Interviewer: The target is the RNase III domain of ribonuclease 3 from Francisella philomiragia subsp. philomiragia: YSRLYKILGYSFKNYTLLVRALTHRSKTKKNYERLEFLGDSILGFVIAEVLYMEFPDLAEGKLSQIRSKLVKGVTLANLALNFKLDEYIILGASEQGGHKREKILEDVFEAIIGAIYLDSD

The starting binder is a nanobody, numbered sequentially along its chain: EVQLQESGGGLVQAGGSLRLSCAASGSNGLFFALGWYRQAPGKQREVVAVIFLFGFAIYVDSVKGRFTISRDNAKNTVYLQMNSLKPEDTAVYYCNVRILRLPRRDEWGKGTLVTVSS

Computed backbone of the complex, before any changes:
């Protein structure tokens, strides 16, 4: 995973968290879904925190528009592709060929955020 | 520890351009947002621009259309291209990184002076 760590700018201490964040439910019960749940909340919070603290003159409507744009599924999927996460996604037989599906890429990106949060502590 | 090193400051005439760079090195943390801030003499530090991991950038109104922030995630480097510089842009420019951690953790550079003469 050394190439992935360089692209992310983060090196995992707990290999199991990384593998879980990359694993689709089609492969195993120990998959990315719970990490995705956590990562979605962290992503929304950190974006909102930065906008609130650094741009005090932006009205709430503008803050909400920016946050929605940043967490939009296509936005997160494009980030996942830029990090080459599609090359590392672990799929089961029923999902083979799905490494570049927008929903999977979005979910894996959020799961990686959740995994980094847990591992960096 | 994260270490931040700004460069590219200097003296420039009004209407001129400068490009600031800030290289981040050190600790194992995801750099969620990178920013440029400035502090003029006798004033508080203010935001200039912030760029998120996603490449989305936000600018203070006074620099919109003149300044461009960019980042290189592989190098953990943030840039500020400053065009059409004005004397009111004179300040010490600082880079900042918002690391993906709780509680909130920011790291700051030591600053680089930009002087814009009329």
């Amino acid at each position: 995973y050394s190439r992935l760590y360089k692209i992310l700018g983060y090196s995992f201490k707990n290999y199991t968290l990384l593998v879980r964040a990359l694993t689709h439910r089609s492969k195993t019960k120990k998959n990315y879904e719970r990490l995705e749940f956590l990562g979605d909340s962290i992503l929304g919070f950190v974006i909102a925190e930065v906008l609130y603290m650094e741009f005090p003159d932006l009205a709430e409507g503008k803050l909400s528009q920016i946050r929605s744009k940043l967490v939009k599924g296509v936005t997160l999927a494009n980030l996942a592709l830029n990090f080459k996460l599609d090359e590392y996604i672990i799929l089961g037989a029923s999902e083979q060929g799905g490494h570049k599906r927008e929903k999977i890429l979005e979910d894996v990106f959020e799961a990686i955020i959740g995994a980094i949060y847990l591992d960096s502590d | 520890e994260v270490q931040l090193q700004e460069s590219g400051g200097g003296l420039v005439q009004a209407g001129g351009s400068l490009r600031l760079s800030c290289a981040a090195s050190g600790s194992n943390g995801l750099f969620f947002a990178l920013g440029w801030y400035r502090q003029a003499p006798g004033k508080q530090r203010e935001v200039v621009a912030v760029i998120f991991l996603f490449g989305f950038a936000i600018y203070v109104d006074s620099v919109k259309g003149r300044f461009t922030i960019s980042r290189d995630n592989a190098k953990n480097t943030v840039y500020l291209q400053m065009n059409s510089l004005k004397p009111e842009d004179t300040a010490v420019y600082y880079c900042n990184v918002r690391i993906l951690r709780l509680p909130r953790r920011d790291e700051w550079g030591k600053g680089t002076l930009v002087t814009v003469s009329s």

Where do they meet?

Designer: On a mostly helical, hydrophobic surface. The binder's CDR2 loop covers target I47, L70, L79 and F109, CDR1 reaches target Y10 and I116, and CDR3 arginines pair with target E49 and E54. All structures and effects here are computed by a prediction model, not measured.

Interviewer: What about N28I, F32R and F56L together?

Designer: Binder N28 touches target Y10 and S11, binder F32 covers target L43, V46 and I47, and binder F56 meets target I66 and L70. The modelled interaction gets weaker. The pose shifts, moving the new leucine onto target I47 and L79, while the isoleucine and arginine find no steady partner. Lost CDR1 contacts may contribute.

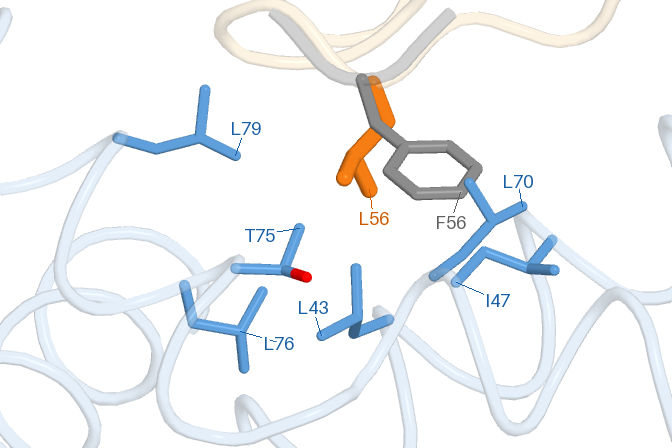
F56L near target I47, L70 and L79, with the old binder laid onto the new pose (old side chain gray, new orange, target blue). In every panel, a dashed line is a polar contact in that particular model; the text goes by what most predictions agree on, which may be fewer bonds.

Interviewer: And L34I, in CDR1?

Designer: Binder L34 has no lasting contact with the target, and the modelled interaction stays about the same. Isoleucine makes none either, which probably explains why.

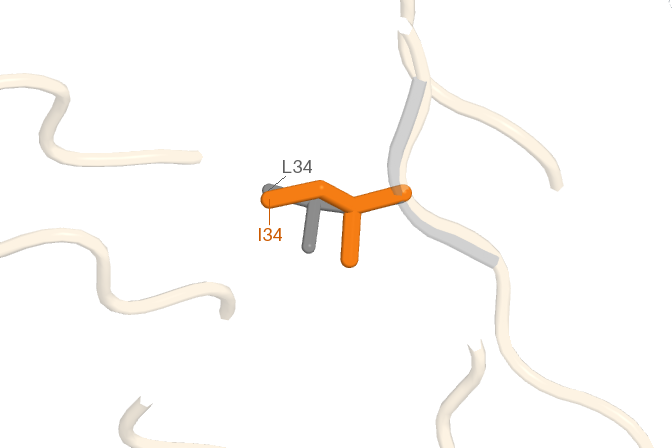
L34I, with no target residue close enough to draw.

Interviewer: What does R101H do in CDR3?

Designer: The arginine only grazes target S120. The edit is computed to be neutral. Histidine hydrogen-bonds to the backbone of target D121, but binder A33 leaves target V50, perhaps offsetting the gain.

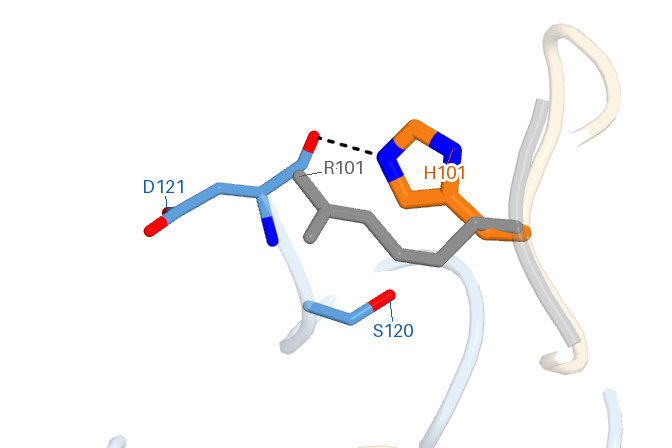
R101H beside target S120 and D121.

Interviewer: How about Y59W, in CDR2?

Designer: The tyrosine just brushes target F55, and the prediction hardly moves. Tryptophan finds no steady partner, so its bulk seems to go unused.

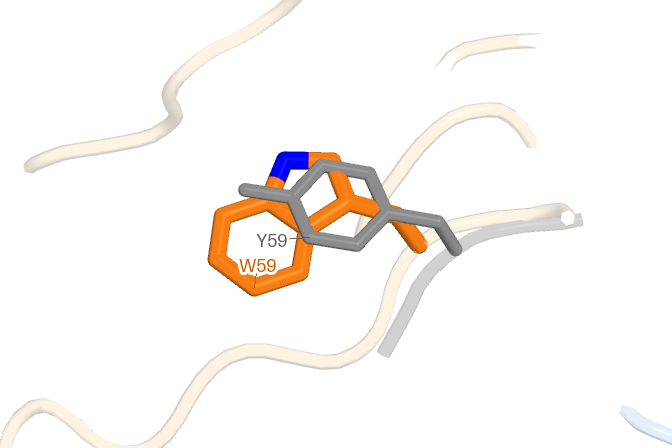
Y59W, with no target residue within drawing range.

Interviewer: Suppose L30V, F52S and I58F come together?

Designer: Binder L30 rests on target I116, binder F52 on target I47, V50, L51 and L70, and binder I58 on target F55 and I66. The modelled interaction gets far weaker. No reliable pose emerges, so new contacts cannot be read. A small, polar serine plausibly suits that hydrophobic patch poorly, but its effect is not isolated.

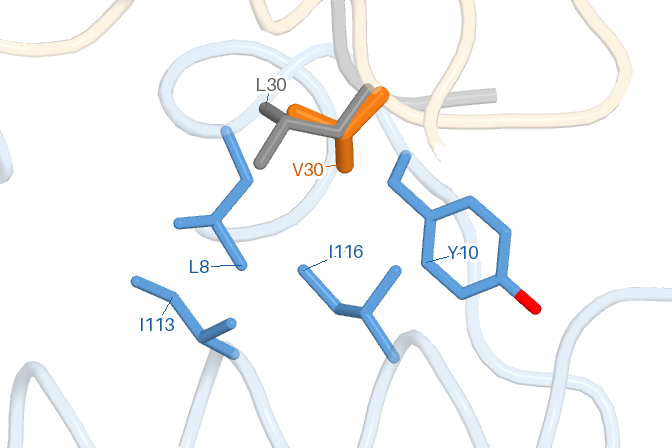
L30V with target L8, Y10, I113 and I116.

Interviewer: And F52V alone?

Designer: That removes the same ring from target I47, V50, L51 and L70, and the modelled interaction is essentially unchanged. Valine only skims target I47 and V50, but its neighbors rearrange, with binder F32 reaching target V50, which may compensate.

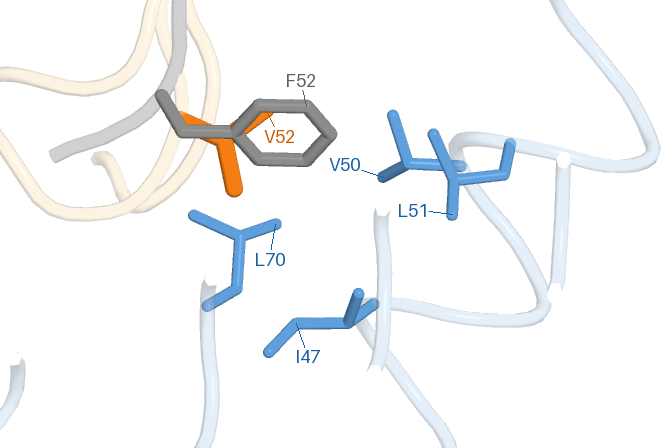
F52V facing target I47, V50, L51 and L70.

Interviewer: What comes of N28D, V50R and F54L?

Designer: Binder N28 hydrogen-bonds to target S11, binder V50 touches target F55, and binder F54 fills a pocket of target L43, I47, L70, L76, L79 and F109. Together the edits are computed to be neutral. Aspartate grazes target G9, arginine forms a salt bridge with target E54, and leucine lies on target T75, N78 and L79. The bridge may balance the lost packing.

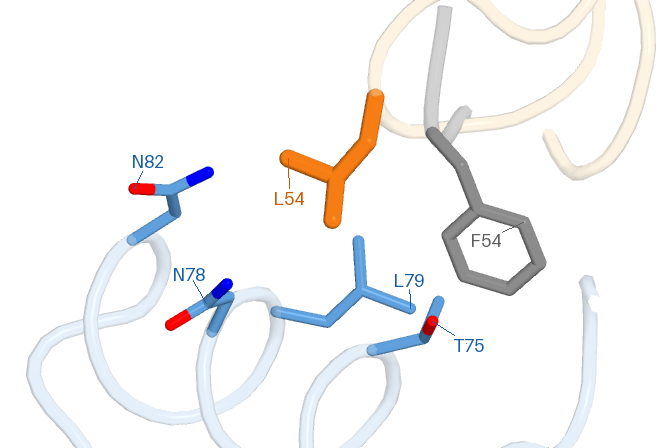
F54L near target T75, N78 and L79, with the old binder laid onto the new pose.

Interviewer: And F54L with N28T and F56L?

Designer: The two rings occupy that pocket and touch target I66 and L70, while the asparagine holds target Y10 and S11. This variant is computed to be unfavorable. Threonine has no steady contact, and the leucines reach only target T75, L79 and L70, suggesting an underfilled pocket. The starting design remains the current lead.

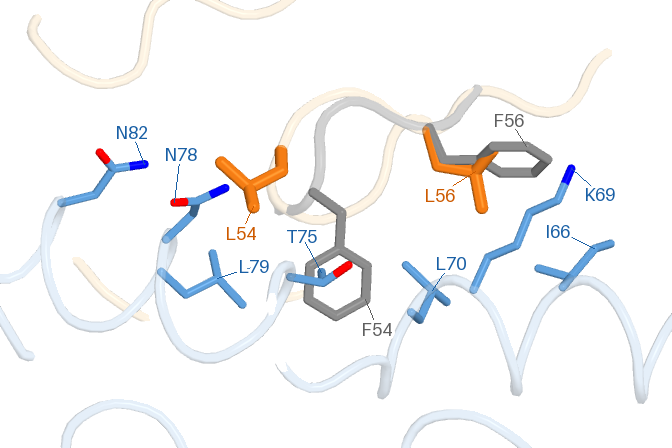
F54L and F56L near target L70, T75 and L79, with the old binder laid onto the new pose.

Interviewer: What about L30F, F32K and A57I?

Designer: Binder L30 touches target I116, binder F32 covers target L43, V46 and I47, and binder A57 has no steady partner. The modelled interaction gets stronger, making this the current lead. In a shifted pose, the new phenylalanine spans target Y10 and I116, while lysine lies along target V46 and pairs with target E49. Isoleucine makes no lasting contact. Broader packing and the charge pair could both help.

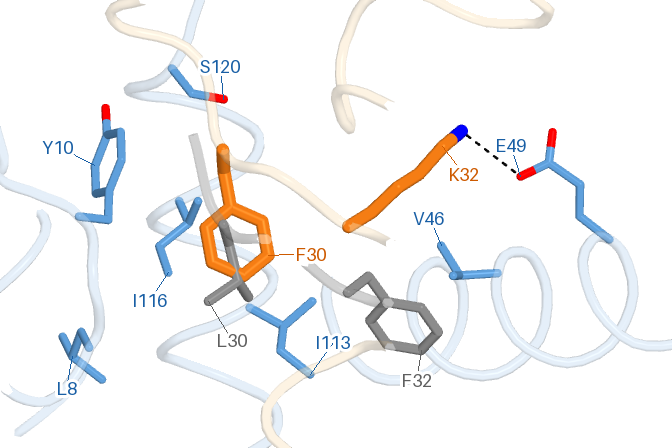
L30F and F32K with target Y10, V46, E49 and I116.

Interviewer: From there, what do N28P, F30Y and L53P do?

Designer: Binder N28 now just skims target Y10 and D121, binder F30 covers target Y10 and I116, and binder L53 sits on target L43 and V46. The combination is computed to be unfavorable. Tyrosine adds a hydrogen bond to the backbone of target L8, but the prolines keep only target V46, the pose moves, and binder K32 loses its salt bridge. Proline's rigid backbone may distort the loops.

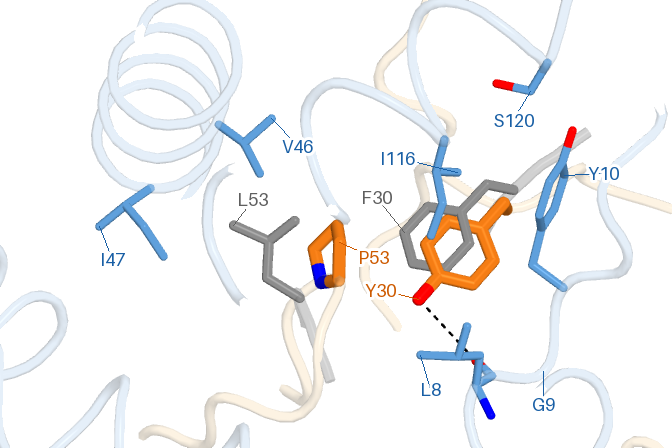
F30Y and L53P among target L8, Y10, V46 and I116.

Interviewer: And F30L by itself?

Designer: Taking the ring off target Y10 and I116 makes the modelled interaction much weaker. Leucine still touches both, but binder L53 loses target L43 and V46. This isolates the value of phenylalanine, whose broad face probably steadies the whole pose.

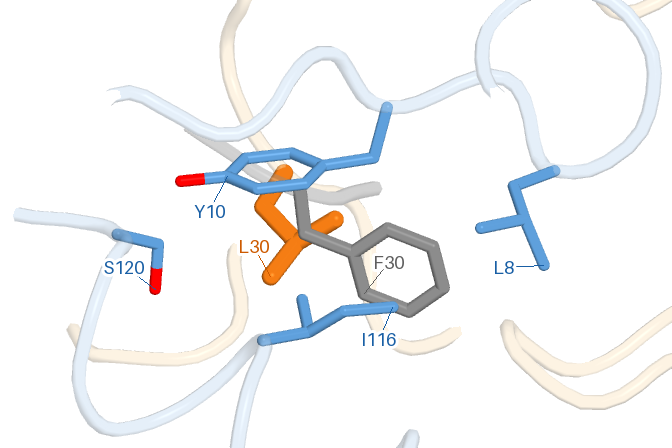
F30L beside target Y10 and I116.

Interviewer: How does F52I fare?

Designer: In the current lead, this ring rests on target I47 and V50. The edit is computed to be favorable and is carried forward. Isoleucine keeps both contacts, while binder F56 gains target I47 and binder I58 gains target L51. A compact side chain may let its neighbors settle closer. Valine, neutral in the earlier pose, was perhaps a little short.

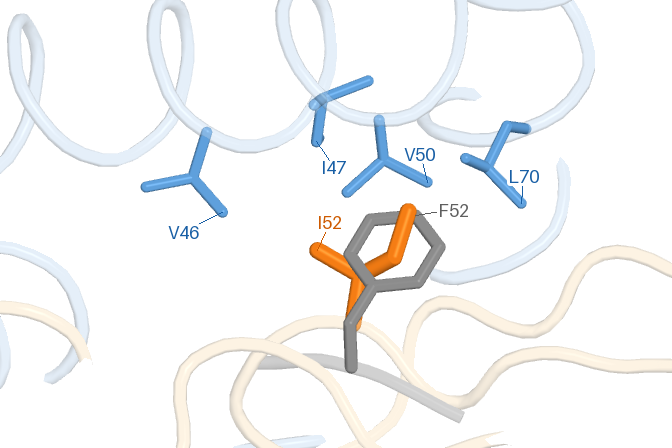
F52I against target V46, I47, V50 and L70.

Interviewer: What about G55V?

Designer: This CDR2 glycine lightly brushes target L79. With the edit, the modelled interaction gets weaker. Valine actually adds packing against target L79 and F83, so the contacts don't explain the result. The loop may need glycine's backbone freedom.

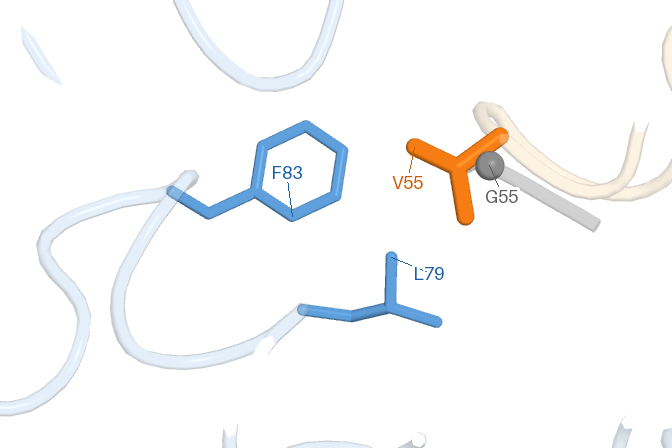
G55V next to target L79 and F83.

Interviewer: And F54L on its own?

Designer: Binder F54 now sits among target L8, F83, F109, I113 and I116. The modelled interaction gets stronger, and this variant becomes the current lead. Leucine retains target F83, F109 and I116, and binder framework residue N73 gains a hydrogen bond to the backbone of target L8. Less bulk may allow that approach. The earlier F54L variants had other edits and a different pose.

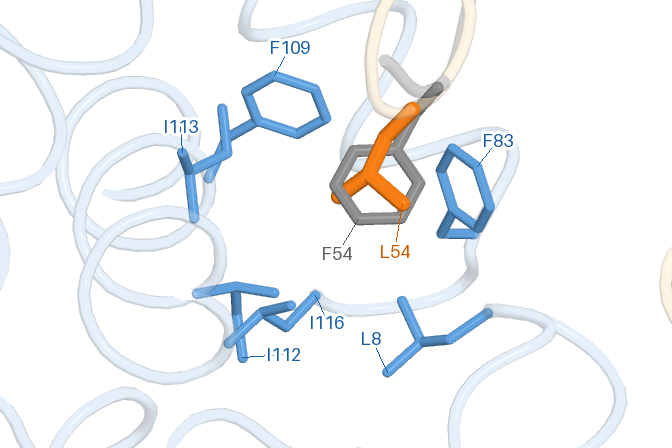
F54L among target L8, F83, F109 and I116.

Interviewer: What does F56Y do?

Designer: Binder F56 now fills the pocket of target L43, I47, L70, L76, L79 and F109. Adding a hydroxyl is computed to be unfavorable. Tyrosine touches the same residues, but binder N73 loses its hydrogen bond. Burying a polar group in so oily a pocket is probably costly.

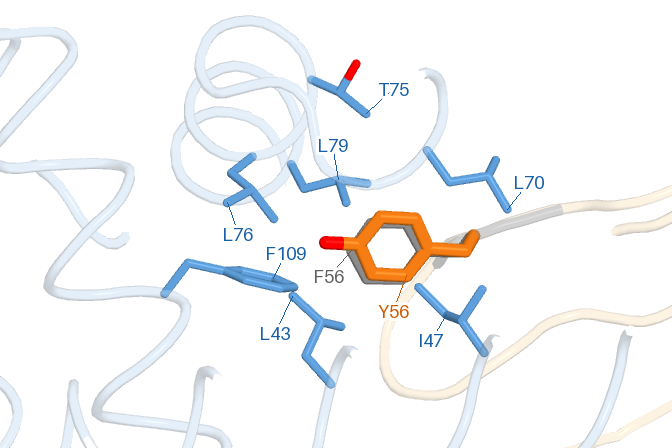
F56Y surrounded by target L43, I47, L70, L76, L79 and F109.

Interviewer: And F56Y with L53D and R98K?

Designer: Besides the ring in that pocket, this changes binder L53, on target L43 and V46, and binder R98, paired with target E54. The modelled interaction gets far weaker. The pose shifts and aspartate merely grazes target F83. Lysine keeps the pairing and tyrosine hydrogen-bonds to the backbone of target L70, but binder K32 loses target V46 and E49. A charge at a hydrophobic position likely adds to the tyrosine's cost.

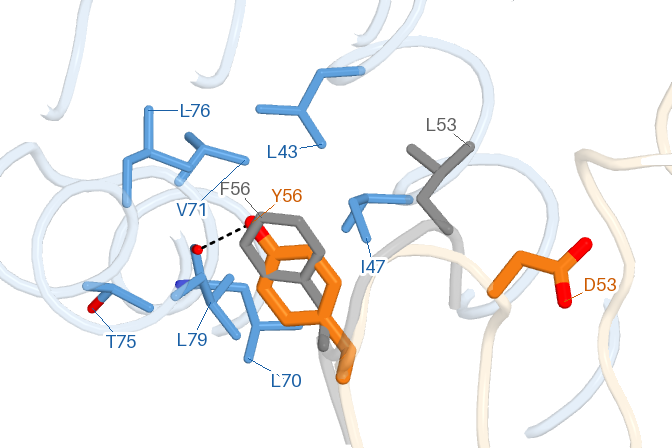
F56Y and L53D near target L43, I47, L70 and L79.

Interviewer: What about F30V, L54V and R101I?

Designer: Binder F30 covers target Y10 and I116, binder L54 meets target F83, F109 and I116, and binder R101 hydrogen-bonds to the backbone of target Y117. The variant is computed to be strongly unfavorable. Both valines keep hydrophobic partners, and isoleucine touches target Y117 without the hydrogen bond. Binder N73 also leaves target L8. Losing the ring at position 30 is a likely contributor, given F30L.

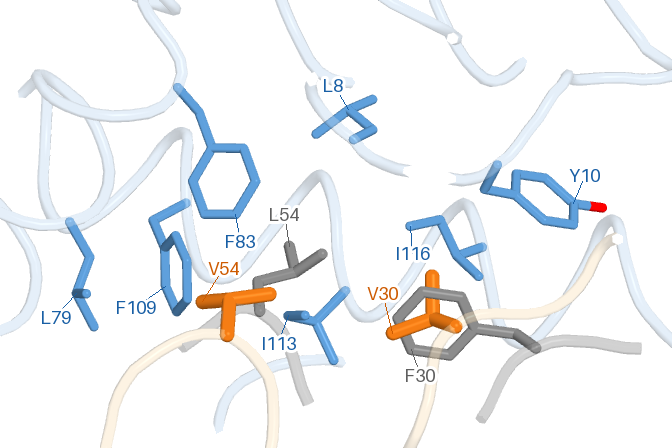
L54V and F30V with target Y10, L79, F83, F109 and I116.

Interviewer: Which design comes out best overall?

Designer: The one carrying L30F, F32K, F52I, F54L and A57I. Its modelled interaction is far stronger than the starting design's, and its interface is confidently predicted.

Its sequence is: EVQLQESGGGLVQAGGSLRLSCAASGSNGFFKALGWYRQAPGKQREVVAVIILLGFIIYVDSVKGRFTISRDNAKNTVYLQMNSLKPEDTAVYYCNVRILRLPRRDEWGKGTLVTVSS

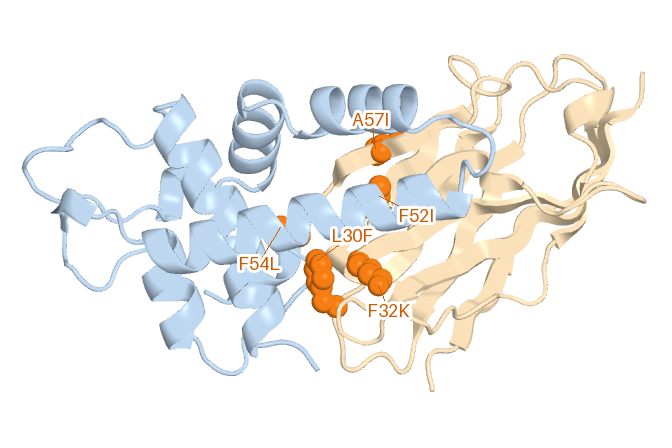
The final complex, with the target pale blue, the binder pale orange and side chains that differ from the start as orange spheres.

Interviewer: So what does this target want from a binder?

Designer: The predictions favor a hydrophobic center with well-matched sizes. That means phenylalanine at binder position 30, over target Y10 and I116, and at 56, in the pocket around target L43, I47 and L70. Isoleucine suits binder position 52, on target I47 and V50, and leucine suits 54, on target F83 and F109. Between them, binder L53 covers target L43 and V46.

Polar contacts line the rim. Binder K32 pairs with target E49, binder R98 and Y37 engage target E54, and binder N73 and R101 hydrogen-bond to the target's backbone, though no variant establishes their separate worth.

In this pose, the predictions argue against shrinking binder F30, adding a hydroxyl to F56 or replacing G55 with valine. Proline or aspartate at binder position 53 also looks risky, although that evidence comes only from combined edits.